# Designing a minibinder for a DJ-1/PfpI domain-containing protein

The target is a DJ-1/PfpI domain-containing protein from Actinomycetes.

Target sequence: MSLTGRTIAVLAGEGYQELELWYPVLRAREAGADVAVVTSAPSGVDSHLGYPLIPVGQDTEPSRFDAVVVAGTVTGVPALSDAQTALLRAAEADAKPIYTIGTAGEIAAAGARRFASADALPELMRALVSDLSQ

Starting binder sequence: MSDIEKVKEYLKDPENRKIAREALKNLERFDETGDVEAFKRFLKLLFIMAKQGGFNPLVGDKVLHFLNQ

All structures and binding outcomes here are computed predictions, not experimental measurements.

## 1. What does L43N do?

L43, in the binder's third helix, rests against target E18 and W22. With asparagine there, predicted affinity decreases. N43 keeps these neighbours and adds target Y51, but binder K40 loses target L19. A polar amide probably suits this partly aromatic surface less well than leucine.

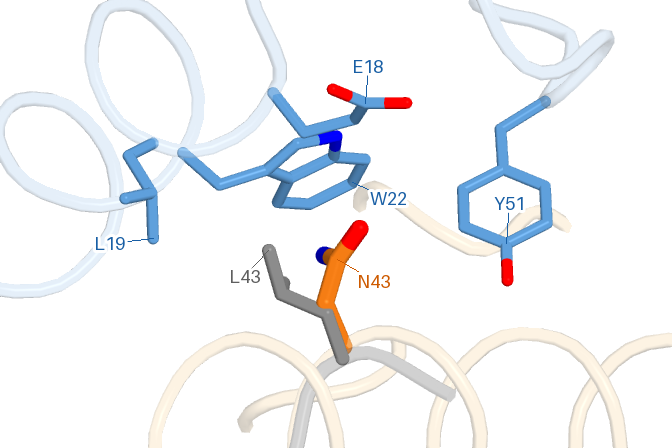
L43N beside target E18, L19, W22 and Y51, with the old side chain gray, the new one orange and target residues blue. Dashes in these pictures mark polar contacts in a single prediction; only those that persist from model to model count as bonds in the text.

## 2. How does L46Y fare?

L46, also in helix 3, has no consistent contact with the target. The tyrosine mutant is predicted to bind better and becomes the best design so far. Y46 reaches target W22, so its larger ring likely covers surface that leucine leaves unused.

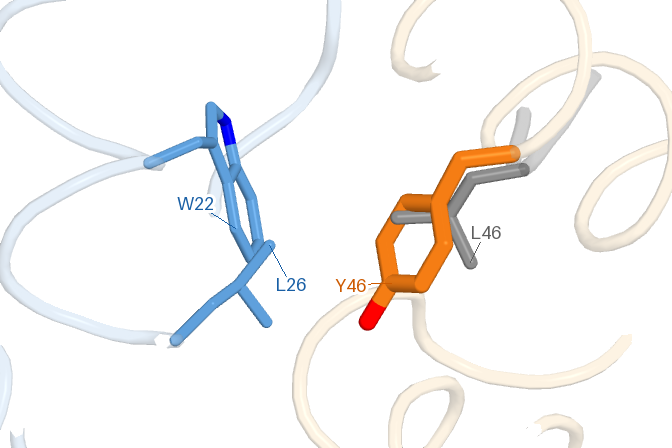
L46Y with target W22 and L26.

## 3. What happens with L43Q?

In the best design so far, L43 touches target E18, L19 and W22. Glutamine ranks far lower, and the mutant cannot be placed reliably on the target. Burying an amide may again be costly, though the contacts do not explain why it fares worse than asparagine.

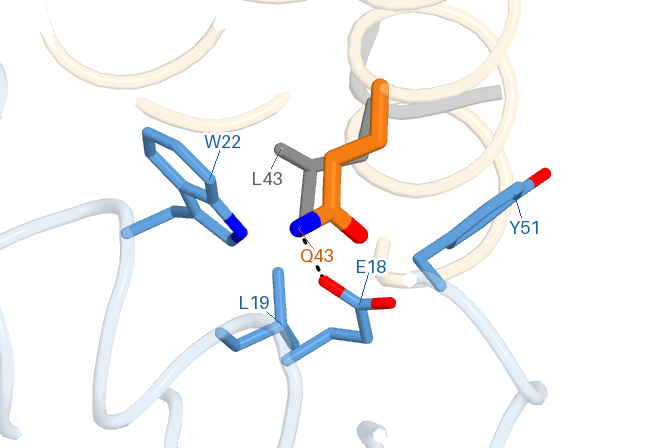
L43Q with target E18, L19, W22 and Y51.

## 4. What is the effect of F39L?

Binder F39 lies against target L19 and Y23 from helix 3. Leucine is predicted to improve binding and is carried forward. It keeps both partners, while binder L27 now meets target Y23 and binder Y46 meets target L26. A smaller hydrophobic side chain may let the surrounding helices settle closer.

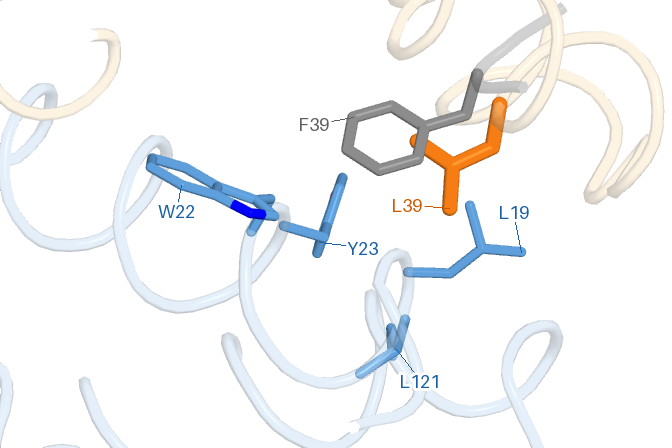
F39L with target L19, W22, Y23 and L121.

## 5. What comes of D31V/F47Y?

D31, in binder helix 2, hydrogen-bonds to target Y23 and forms a salt bridge with target R27. F47, in helix 3, contacts target W22, Y51 and P52. Predicted binding is much weaker for this mutant, whose position on the target is uncertain. Valine cannot make aspartate's polar bonds, and tyrosine adds a hydroxyl to accommodate, so either could contribute.

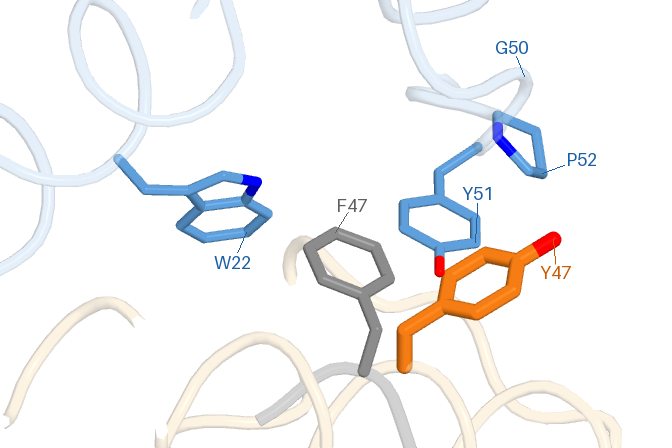
F47Y with target W22, G50, Y51 and P52.

## 6. How does L39M/K40L compare?

In binder helix 3, L39 touches target L19 and Y23, and K40 also touches L19. The mutant ranks lower. Both new residues keep those partners, and binder F30 and V36 even gain contacts with target A118 and L19, respectively. The contacts do not explain the decline, and neither substitution can be singled out.

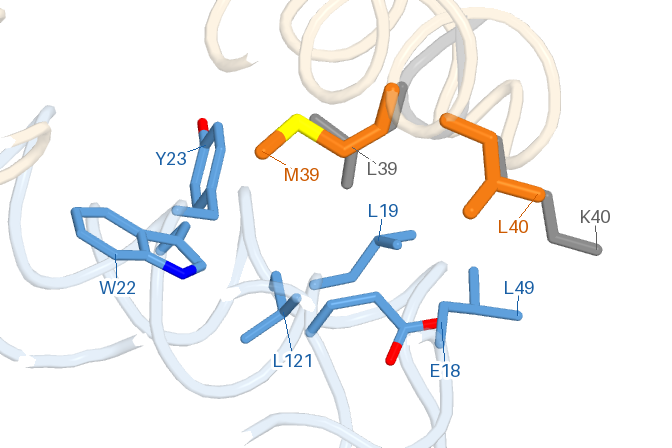
L39M/K40L with target E18, L19, W22, Y23, L49 and L121.

## 7. What about Y46F/D61E?

Binder Y46 lies against target W22 and L26, while D61, in helix 4, forms a salt bridge with target R29. Predicted affinity is essentially unchanged, and the pair is not adopted. F46 retains only W22, and E61 touches L26 and R29 without the salt bridge. Both conservative changes may be tolerated, or their effects may cancel.

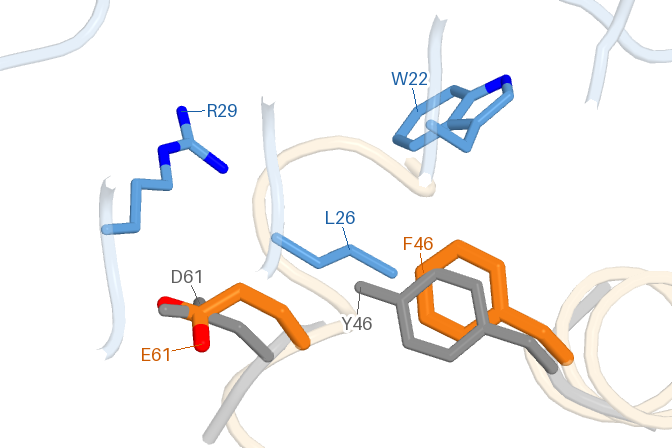
Y46F/D61E with target W22, L26 and R29.

## 8. Where does D31T/L58Q lead?

Binder D31 bonds with target Y23 and R27. L58, in a binder loop, nestles among target W22, V37, L53 and P55, and its backbone hydrogen-bonds to target R29. The mutant is predicted to bind far worse and has no dependable binding orientation. Threonine removes a charge and glutamine brings polarity to a hydrophobic patch; either or both could be responsible.

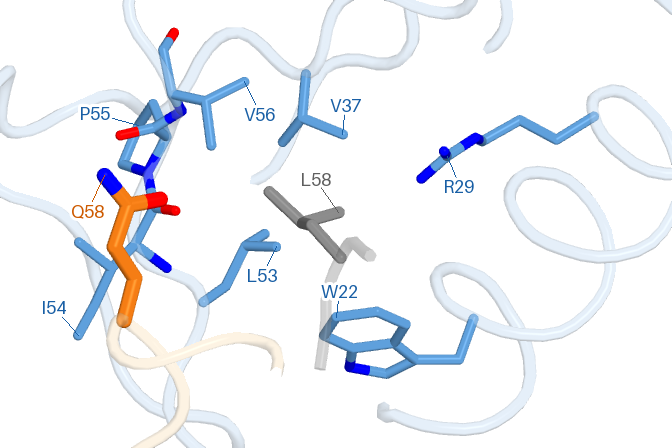
L58Q laid onto the earlier design's pose, with target W22, R29, V37, L53, I54, P55 and V56.

## 9. What does L43E do?

Binder L43 currently contacts target E18, W22 and Y51. With glutamate, predicted affinity decreases sharply and no trustworthy complex emerges. A carboxylate here would probably shed water and face repulsion from E18.

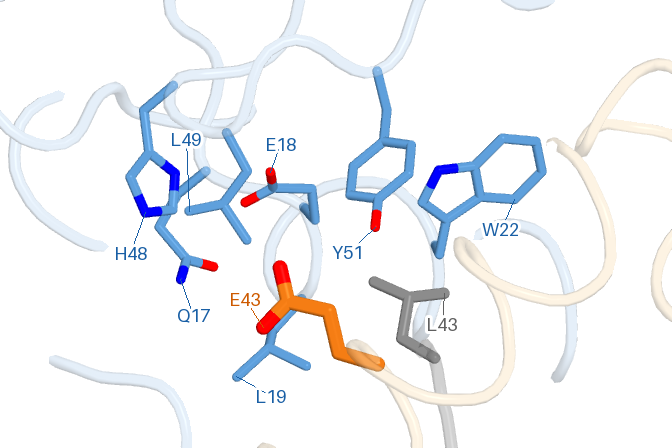
L43E with target Q17, E18, L19, W22, H48, L49 and Y51.

## 10. How does L39R fare?

Binder L39 sits against target L19 and Y23. Arginine is predicted to impair binding severely, leaving the binder's placement unresolved. A long, charged side chain is likely a poor match for this hydrophobic spot.

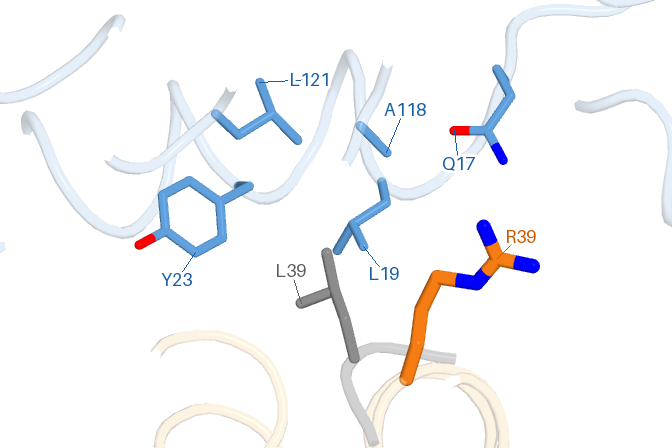
L39R with target Q17, L19, Y23, A118 and L121.

## 11. What happens with L43I?

This substitution replaces the binder leucine touching target E18, W22 and Y51 with its isomer. Predicted binding is weaker. I43 keeps those partners and adds target L19, so lost contacts are not the explanation. Shape probably matters alongside hydrophobicity, since isoleucine branches nearer the backbone and is somewhat less favorable in helices.

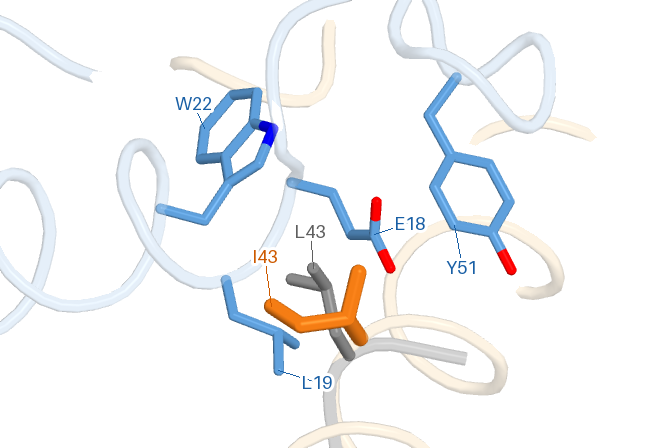
L43I with target E18, L19, W22 and Y51.

## 12. What is the effect of F47L?

The ring of binder F47 meets target W22, Y51 and P52. The leucine mutant ranks far lower. L47 retains only Y51, and contacts gained elsewhere evidently do not compensate. Leucine may fit this site poorly, although the lost contacts alone need not account for the drop.

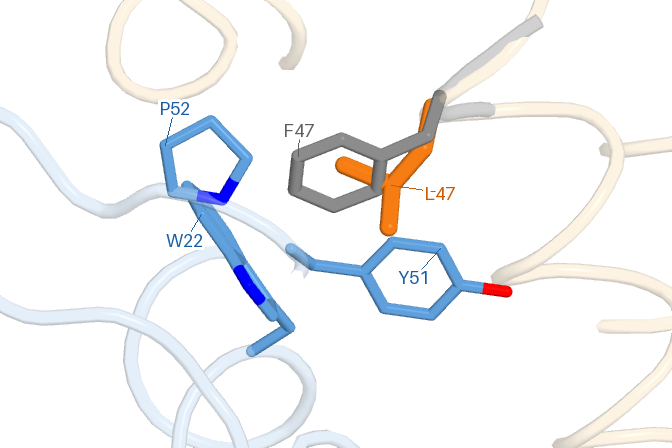
F47L with target W22, Y51 and P52.

## 13. And F47I?

Isoleucine now replaces the same binder phenylalanine, beside target W22, Y51 and P52. The mutant ranks about level with the best design so far, which keeps F47. Like leucine, I47 touches only Y51, so the contacts cannot explain their different outcomes. An aromatic ring is apparently not essential here.

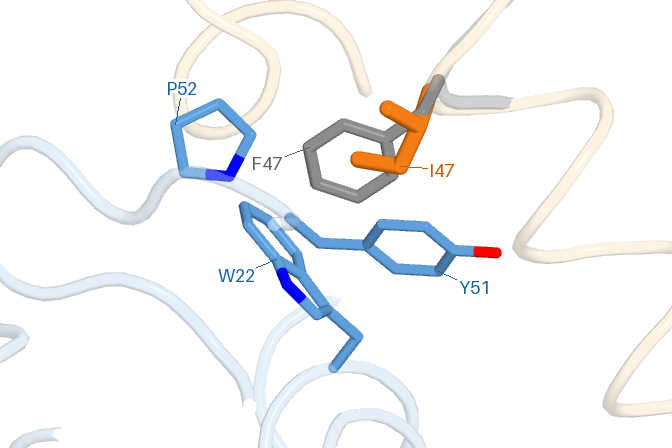
F47I with target W22, Y51 and P52.

## 14. What comes of H65F/N68D?

Neither H65, in binder helix 4, nor N68, in the tail beyond it, touches the target consistently. Predicted affinity increases, and both substitutions are carried forward. F65 lies against target E30, perhaps along the nonpolar part of its side chain, while D68 makes no lasting contact. The new contact is a plausible contributor, but the two changes are never tested apart.

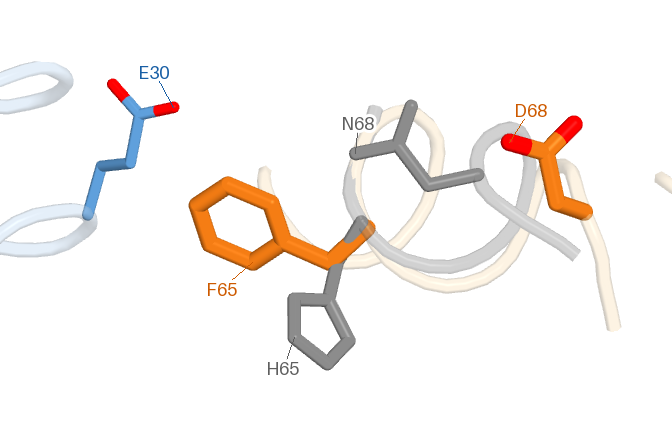
H65F/N68D with target E30.

## 15. What does F47Y do alone?

Binder F47 still contacts target W22, Y51 and P52. With tyrosine, the design is predicted to bind worse. Y47 keeps these partners and hydrogen-bonds to target Y16, W22 and the P52 backbone, but binder Y46 loses target L26. The new bonds may not repay the cost of burying a hydroxyl and disturbing nearby packing. The milder decline than with D31V/F47Y suggests that D31V contributes there, though the parent designs differ.

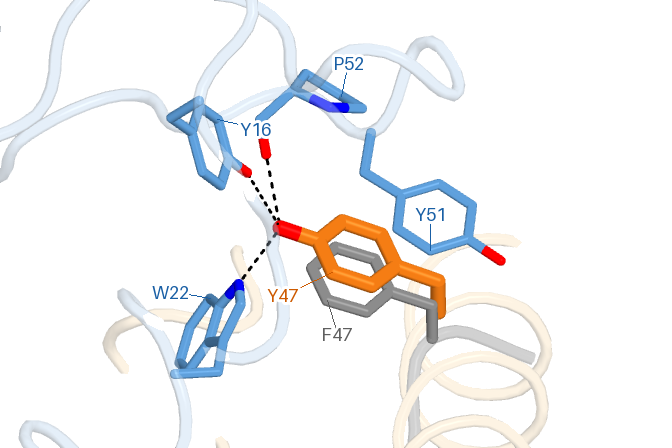
F47Y with target Y16, W22, Y51 and P52.

## 16. How does N56S compare?

N56, in a binder loop, hydrogen-bonds to the backbone of target I54. Serine is predicted to impair binding. S56 has no stable target contact, and binder Y46 loses target W22. Serine is probably too short to make the bond that steadies this loop.

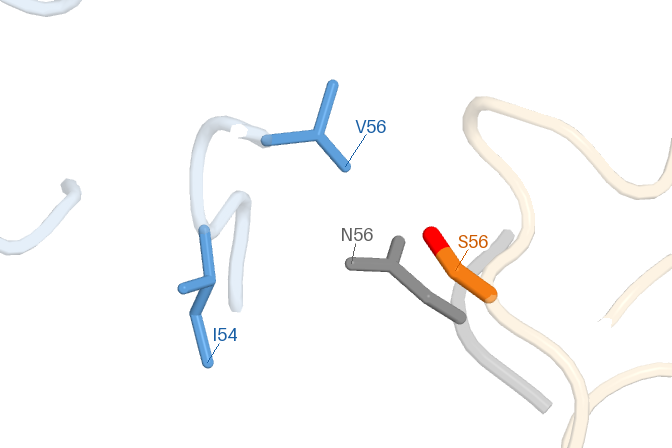
N56S with target I54 and V56.

## What does this target want from a binder?

The best design overall carries F39L/L46Y/H65F/N68D. It is predicted to bind far better than the start, with a confidently modelled interface.

Final binder sequence: MSDIEKVKEYLKDPENRKIAREALKNLERFDETGDVEALKRFLKLYFIMAKQGGFNPLVGDKVLFFLDQ

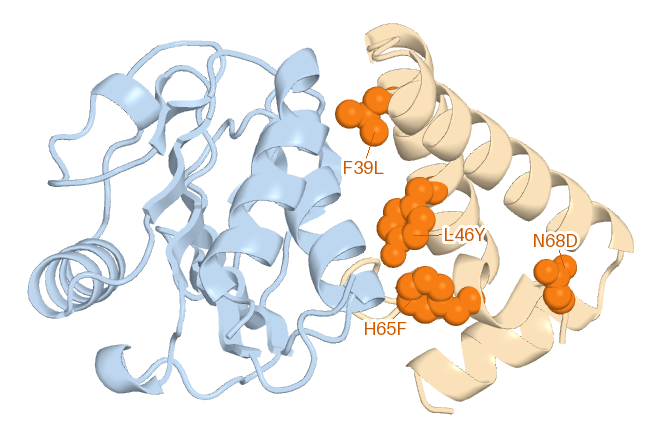
The final complex, with the target pale blue, the binder pale orange and side chains that differ from the start as orange spheres.

The predictions favor a hydrophobic core around target W22, formed by binder L43, Y46, F47, P57 and L58. Leucine ranks highest at binder position 43, and also at 39, facing target L19 and Y23. An aromatic residue suits position 46. Position 47 accepts phenylalanine or isoleucine, while leucine and tyrosine rank lower.

Around this core, they favor keeping binder N56 for the target I54 backbone and D31 for target Y23 and R27. Binder D61 pairs with target R29, though E61 is tolerated alongside F46. The evidence for D31 and L58 comes from paired substitutions, as does that for F65 and D68.

The predictions argue against polar or acidic side chains at binder position 43 and arginine at 39. They also caution that extra contacts or hydrogen bonds do not by themselves raise predicted affinity.